Researcher: The target is a Rieske domain-containing protein: MNTEIEPIHIGQEDDIEVGSVENFEHEEIDYAIFRLESGFFATQGHCVCADQTFLSESNVEGEELECASCGNTFSIVSGDPTSDLELPPLRIYEIYEEEGEIYLNL

The starting minibinder is: SEAARRRGRRLARLGDRRMYEAARRFAEAGGDAAARARIRREFEPFVERGLDELEALGVEKSLRLFALITAPLSSDERLARRLERVIARRRRQ

Modeller: All structures and binding effects here are computed predictions, not measurements.

Researcher: What does Ala12Met/Glu60Gly do?

Modeller: Binder Ala12, in helix 1, grazes target Ile29, and Glu60, in helix 3, grazes target Ile5. The candidate is inferior by the score, so the starting design remains the parent. Met12 packs against Ile29, while Gly60 keeps no lasting contact. Glycine may loosen the helix, but the edits aren't separated.

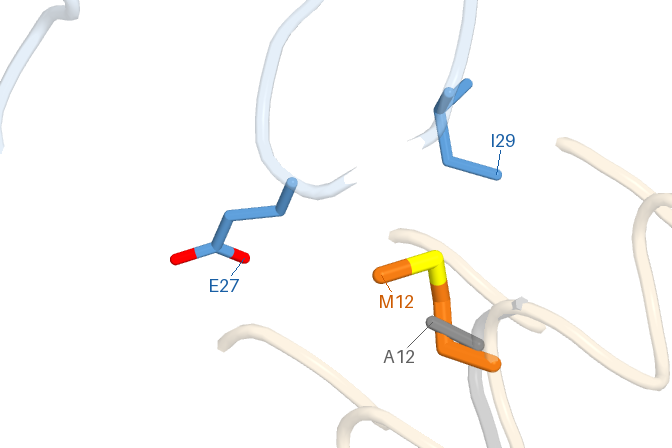
Ala12Met near target Glu27 and Ile29, with the old side chain gray, the new orange and target residues blue. Each close-up shows one of several predicted models, with close polar atoms joined by dashes; the discussion ignores those that don't recur across predictions.

Researcher: And Met19Tyr/Leu68Asn?

Modeller: Met19, in helix 1, has no regular partner; Leu68, in helix 3, rests against target Tyr93. Predicted binding is much stronger, and this becomes the parent. Asn68 keeps that packing and adds a backbone hydrogen bond with target Arg91, while Tyr19 brushes target Gln44, Val48 and Pro89. Binder Tyr20, Ala27 and Lys61 also gain contacts, suggesting that the pair seats both helices better.

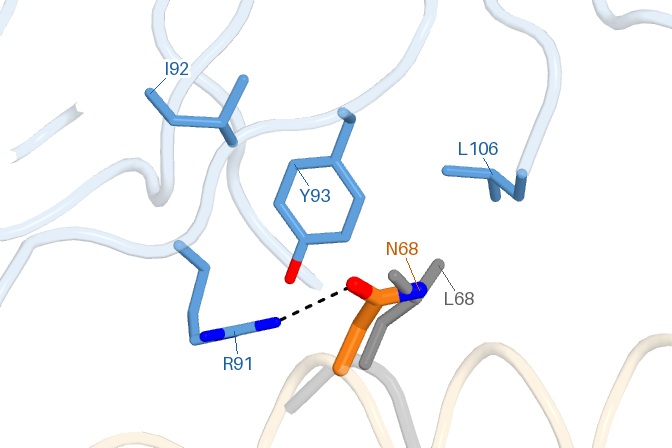
Leu68Asn beside target Arg91, Ile92, Tyr93 and Leu106.

Researcher: What about Ala12Pro/Ala27Pro?

Modeller: In helix 1, Ala12 skims target Ile29 and Ala27 meets target Cys49. The edits are expected to hurt badly. No reliable binding arrangement emerges, probably because proline lacks the amide hydrogen a helix needs.

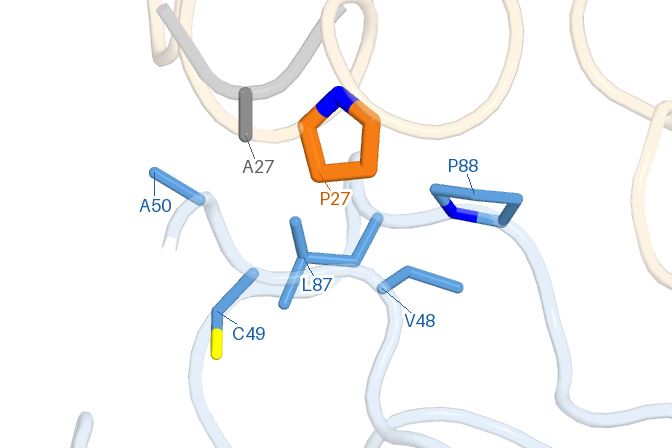
Ala27Pro overlaid on the parent's pose, near target Val48, Cys49 and Ala50.

Researcher: How does Ile69Val fare?

Modeller: Ile69, in helix 3, lightly touches target Ile29, Arg91 and Tyr93. The modelled interaction gets weaker. Valine reaches only Tyr93, and binder Pro72 leaves target Pro89. Despite new packing elsewhere, isoleucine's extra carbon seems to fill useful space.

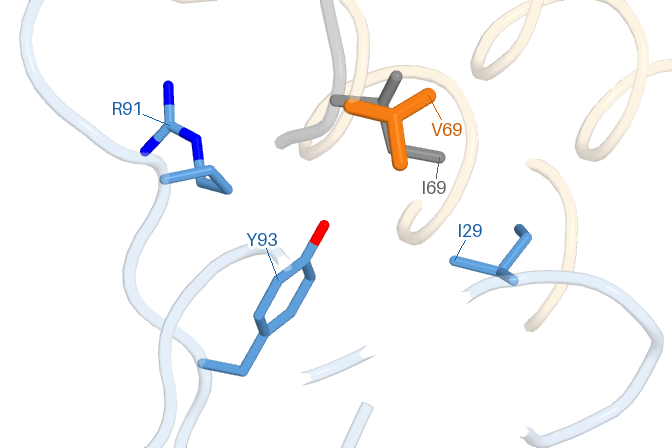
Ile69Val among target Ile29, Arg91 and Tyr93.

Researcher: And Arg5Leu/Asp16Glu/Glu60Ser/Leu65Ile?

Modeller: In helix 1, Arg5 grazes target Thr3 and Asp16 meets target Ile29. In helix 3, Glu60 grazes target Glu4 and Leu65 meets target Leu106. This candidate is far inferior by the score. Glu16 and Ile65 retain their packing, but Glu16 lies near target Asp30, and binder Arg24, Ala27 and Pro72 lose contacts. Repulsion between the acids may contribute.

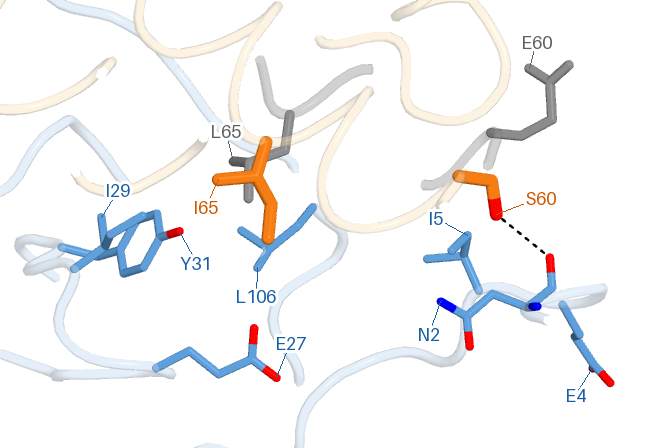
Leu65Ile/Glu60Ser with target Asn2, Glu4, Ile5 and Leu106.

Researcher: What happens with Ala12Asn/Tyr20Phe/Arg24Leu/Ala67Met?

Modeller: Tyr20 and Arg24, in helix 1, hydrogen-bond to the target backbone at His46 and Ala50, respectively. Ala12 skims target Ile29; Ala67, in helix 3, has no stable contact. Predicted binding is far weaker, with no dependable placement. Phenylalanine and leucine side chains cannot make those bonds, a plausible but unisolated cause.

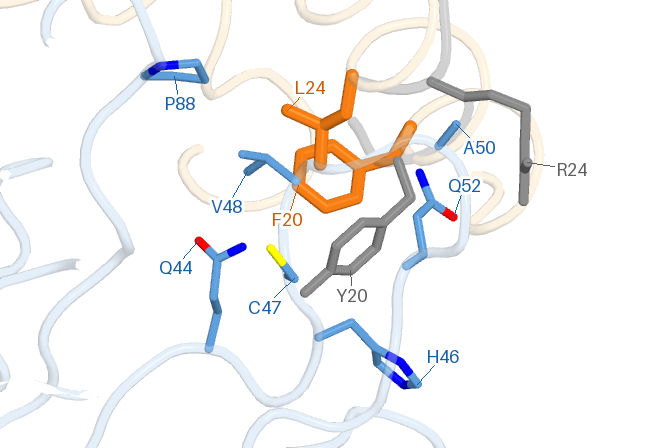
Tyr20Phe/Arg24Leu overlaid on the parent's pose, near target His46, Ala50 and Gln52.

Researcher: And Leu73Thr alone?

Modeller: Leu73, in helix 3, lies against target Pro88. The modelled interaction gets much weaker, and the binder's position becomes uncertain. Threonine is shorter, more polar and less suited to helices, so it probably covers that nonpolar ring poorly.

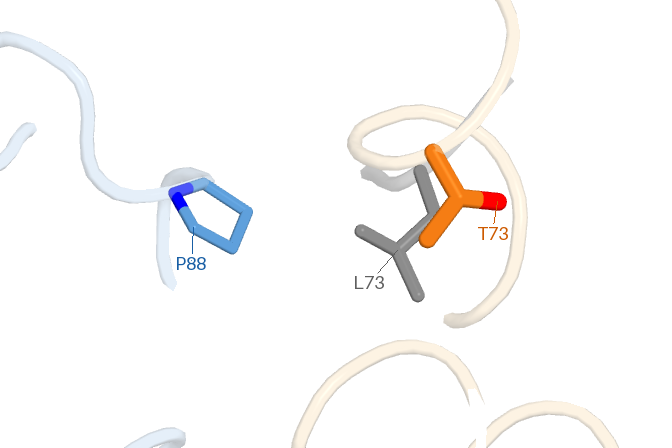
Leu73Thr overlaid on the parent's pose, beside target Pro88.

Researcher: What about Pro72Glu/Leu73Arg?

Modeller: Binder Pro72 sits against target Pro89 and Arg91, next to Leu73 on target Pro88. The pair is expected to hurt greatly, and no convincing complex forms. Charged side chains likely suit this proline patch poorly, even with an arginine available to pair with glutamate.

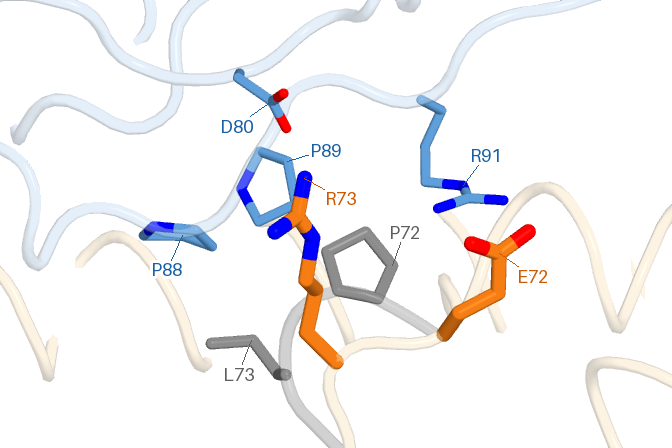
Pro72Glu/Leu73Arg overlaid on the parent's pose, near target Pro88, Pro89 and Arg91.

Researcher: How about Arg24Asn/Glu60Asn/Leu65Val/Arg91Tyr?

Modeller: Binder Arg24 contacts target Ala50 and Gln52, Glu60 brushes target Glu4, and Leu65 meets target Leu106. The binder's own Arg91, in a loop, has no regular partner. Predicted binding is about unchanged, so the parent stays. Asn24, Val65 and Tyr91 pack against target Ala50, Leu106 and Ile5, respectively. Binder Lys61 gains a salt bridge to target Glu27, perhaps offsetting losses at binder Tyr20 and Ala27.

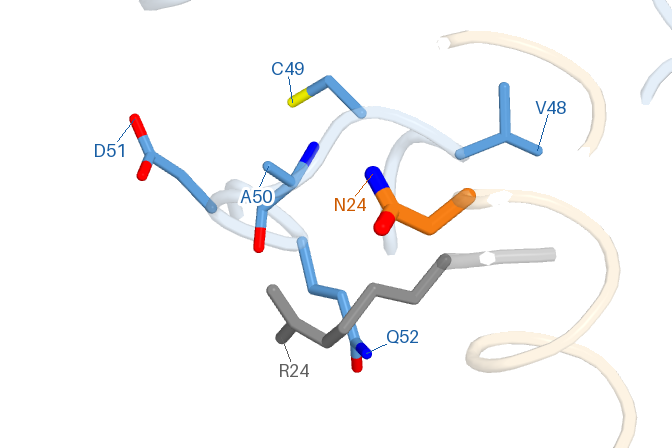
Arg24Asn near target Cys49, Ala50 and Gln52.

Researcher: And Asp16Glu/Tyr20Asp/Pro72Gln/Leu73Phe?

Modeller: Asp16 meets target Ile29, Tyr20 engages target His46 and Gln52, and Pro72 and Leu73 cover the target's proline patch. By the score, the candidate is greatly inferior. Its placement is unreliable, possibly because packing is disturbed on both helices at once.

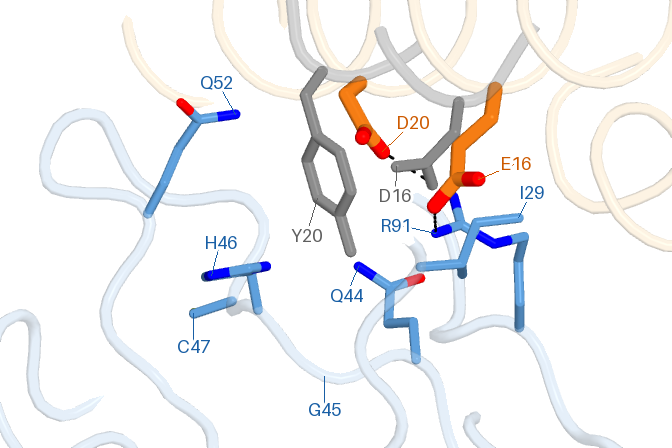
Tyr20Asp/Asp16Glu with target Ile29, His46, Gln52 and Arg91.

Researcher: What does Arg9Lys/Ala12Gly do?

Modeller: In helix 1, Arg9 forms a salt bridge with target Glu27, and Ala12 grazes target Ile29. Predicted binding is much weaker. Both positions still touch their partners, but the bridge disappears, the binder shifts, and its Tyr20, Arg24 and Ala27 lose contacts. Lysine's shorter reach or glycine's flexibility could be responsible.

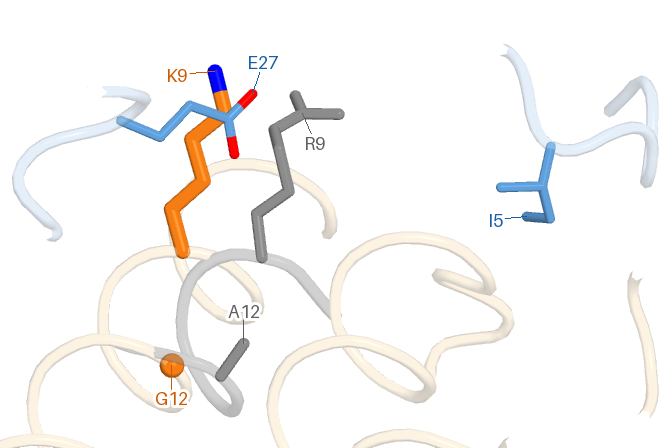
Arg9Lys/Ala12Gly near target Ile5 and Glu27.

Researcher: And the binder's Glu28Asn?

Modeller: This helix 1 glutamate only skims target Ala50. The candidate is about level by the score and isn't kept. Binder Lys61 loses a hydrogen bond, but Asn28 makes the same light contact, suggesting a tolerant edge position.

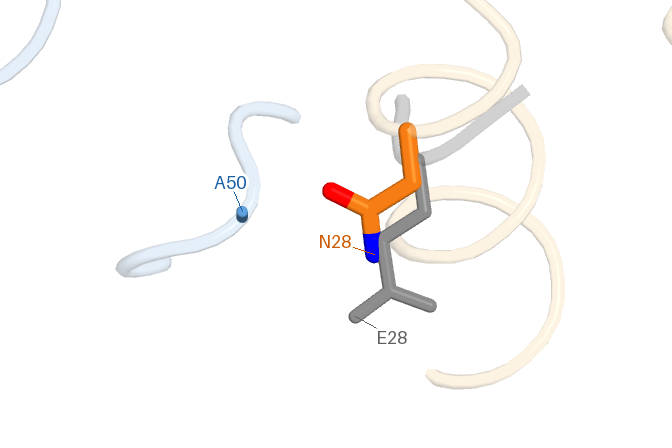
Glu28Asn beside target Ala50.

Researcher: What about Arg24Asn/Glu60His/Arg64Asp/Leu65Met?

Modeller: Arg24 and helix 3's Arg64 hydrogen-bond to the target backbone at Ala50 and Leu106, respectively. Glu60 brushes target Glu4, and Leu65 meets target Leu106. The modelled interaction gets weaker. The binder shifts and Asn24 bonds to target Cys49's backbone, while His60 still brushes Glu4. Asp64 and Met65 both let go of Leu106, which may matter more, since Arg24Asn also appears in a neutral candidate.

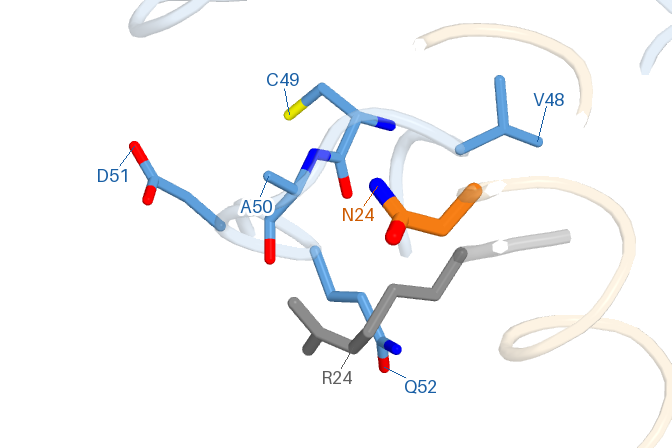
Arg24Asn with target Val48, Cys49, Ala50 and Gln52.

Researcher: How does Ala12Val/Phe26Tyr/Glu28Asn/Arg64Ile fare?

Modeller: Phe26, in helix 1, rests on target Pro88. Binder Ala12 and Glu28 graze target Ile29 and Ala50, and Arg64 bonds to target Leu106. The candidate is superior by the score and becomes the parent. Tyr26 keeps its packing and hydrogen-bonds to target Glu86's backbone, presumably through the added hydroxyl. Ile64 finds nonpolar packing on target Ile5, and Asn68 bonds to target Ile92's backbone. Val12 and Asn28 stay peripheral. The gains seem to outweigh losses at binder Arg9 and Lys61, though no single edit can be credited.

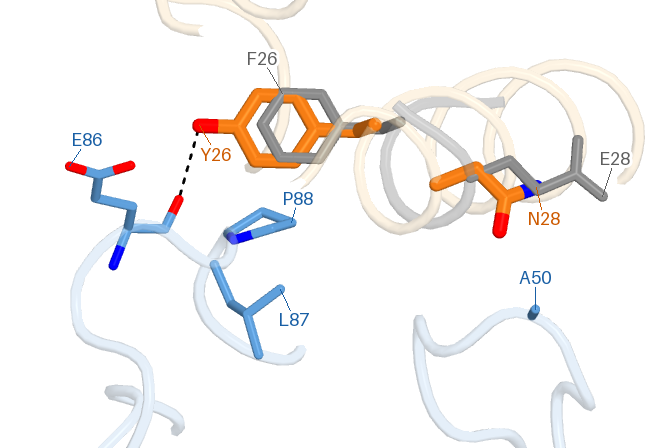
Phe26Tyr/Glu28Asn near target Ala50, Glu86, Leu87 and Pro88.

Researcher: And Arg5Glu?

Modeller: Arg5, early in helix 1, has no persistent target contact in this parent. Predicted binding is essentially the same, and the edit is dropped. Glu5 is equally unengaged, which may explain the tolerance. Binder Tyr20 and Arg24 do lose hydrogen bonds, so the contacts don't fully explain the result.

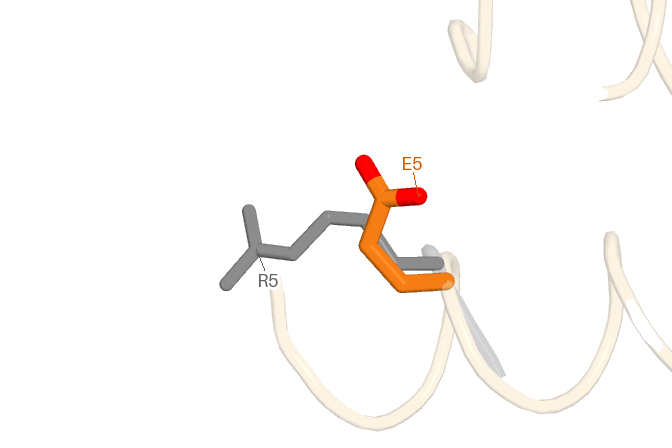
Arg5Glu, with no target residue close enough to draw.

Researcher: What about Ala27Phe?

Modeller: Ala27, in helix 1, sits against target Cys49. The edit is expected to help and is carried forward. Phe27 spans target Val48, Cys49, Ala50 and Leu87, so its ring probably buries a largely nonpolar surface that alanine leaves open.

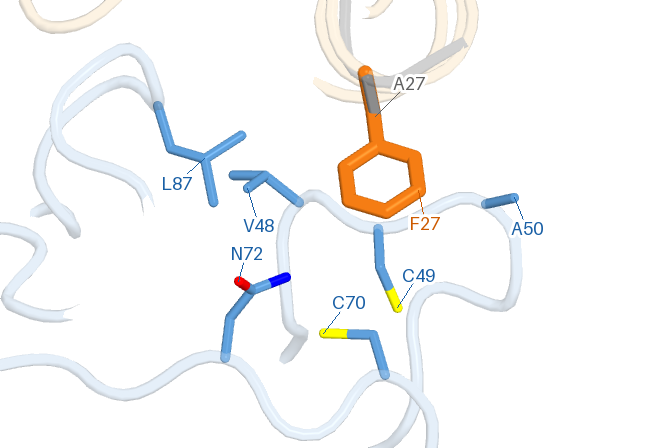
Ala27Phe among target Val48, Cys49, Ala50 and Leu87.

Researcher: Which design is best overall?

Modeller: The one carrying Ala12Val/Met19Tyr/Phe26Tyr/Ala27Phe/Glu28Asn/Arg64Ile/Leu68Asn. Its interface is confidently modelled, and its predicted binding is much stronger than the starting design's.

Its sequence is: SEAARRRGRRLVRLGDRRYYEAARRYFNAGGDAAARARIRREFEPFVERGLDELEALGVEKSLILFANITAPLSSDERLARRLERVIARRRRQ

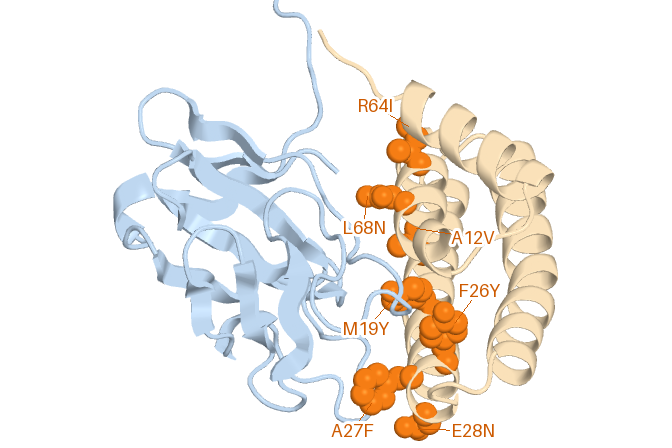
The final complex, with the target pale blue, the binder pale orange and side chains that differ from the start as orange spheres.

Researcher: What does this target want from a binder?

Modeller: The predictions favor aromatic side chains along helix 1: Phe27 over the target's Val48 to Ala50 loop and Leu87, and tyrosines at 19, 20 and 26, hydrogen-bonding to target Gln44, His46 and Glu86, respectively. Binder Arg13 and Asp16 complement the charges of target Glu28 and Arg91. Binder Arg24 adds hydrogen bonds, though asparagine is tolerated there in one combination.

On helix 3, they favor nonpolar packing: Leu65 on target Leu106, Ile69 along target Arg91, and Pro72 and Leu73 over target Pro89 and Pro88. A polar Asn68 reaches the target backbone. Binder positions 5 and 28 appear more forgiving.

They disfavor shortening Ile69 or replacing Leu73 with threonine. With less certainty, because the edits come in groups, they also argue against new prolines or glycines in the helices, charges facing the proline patch, glutamate at binder position 16, and giving up Tyr20.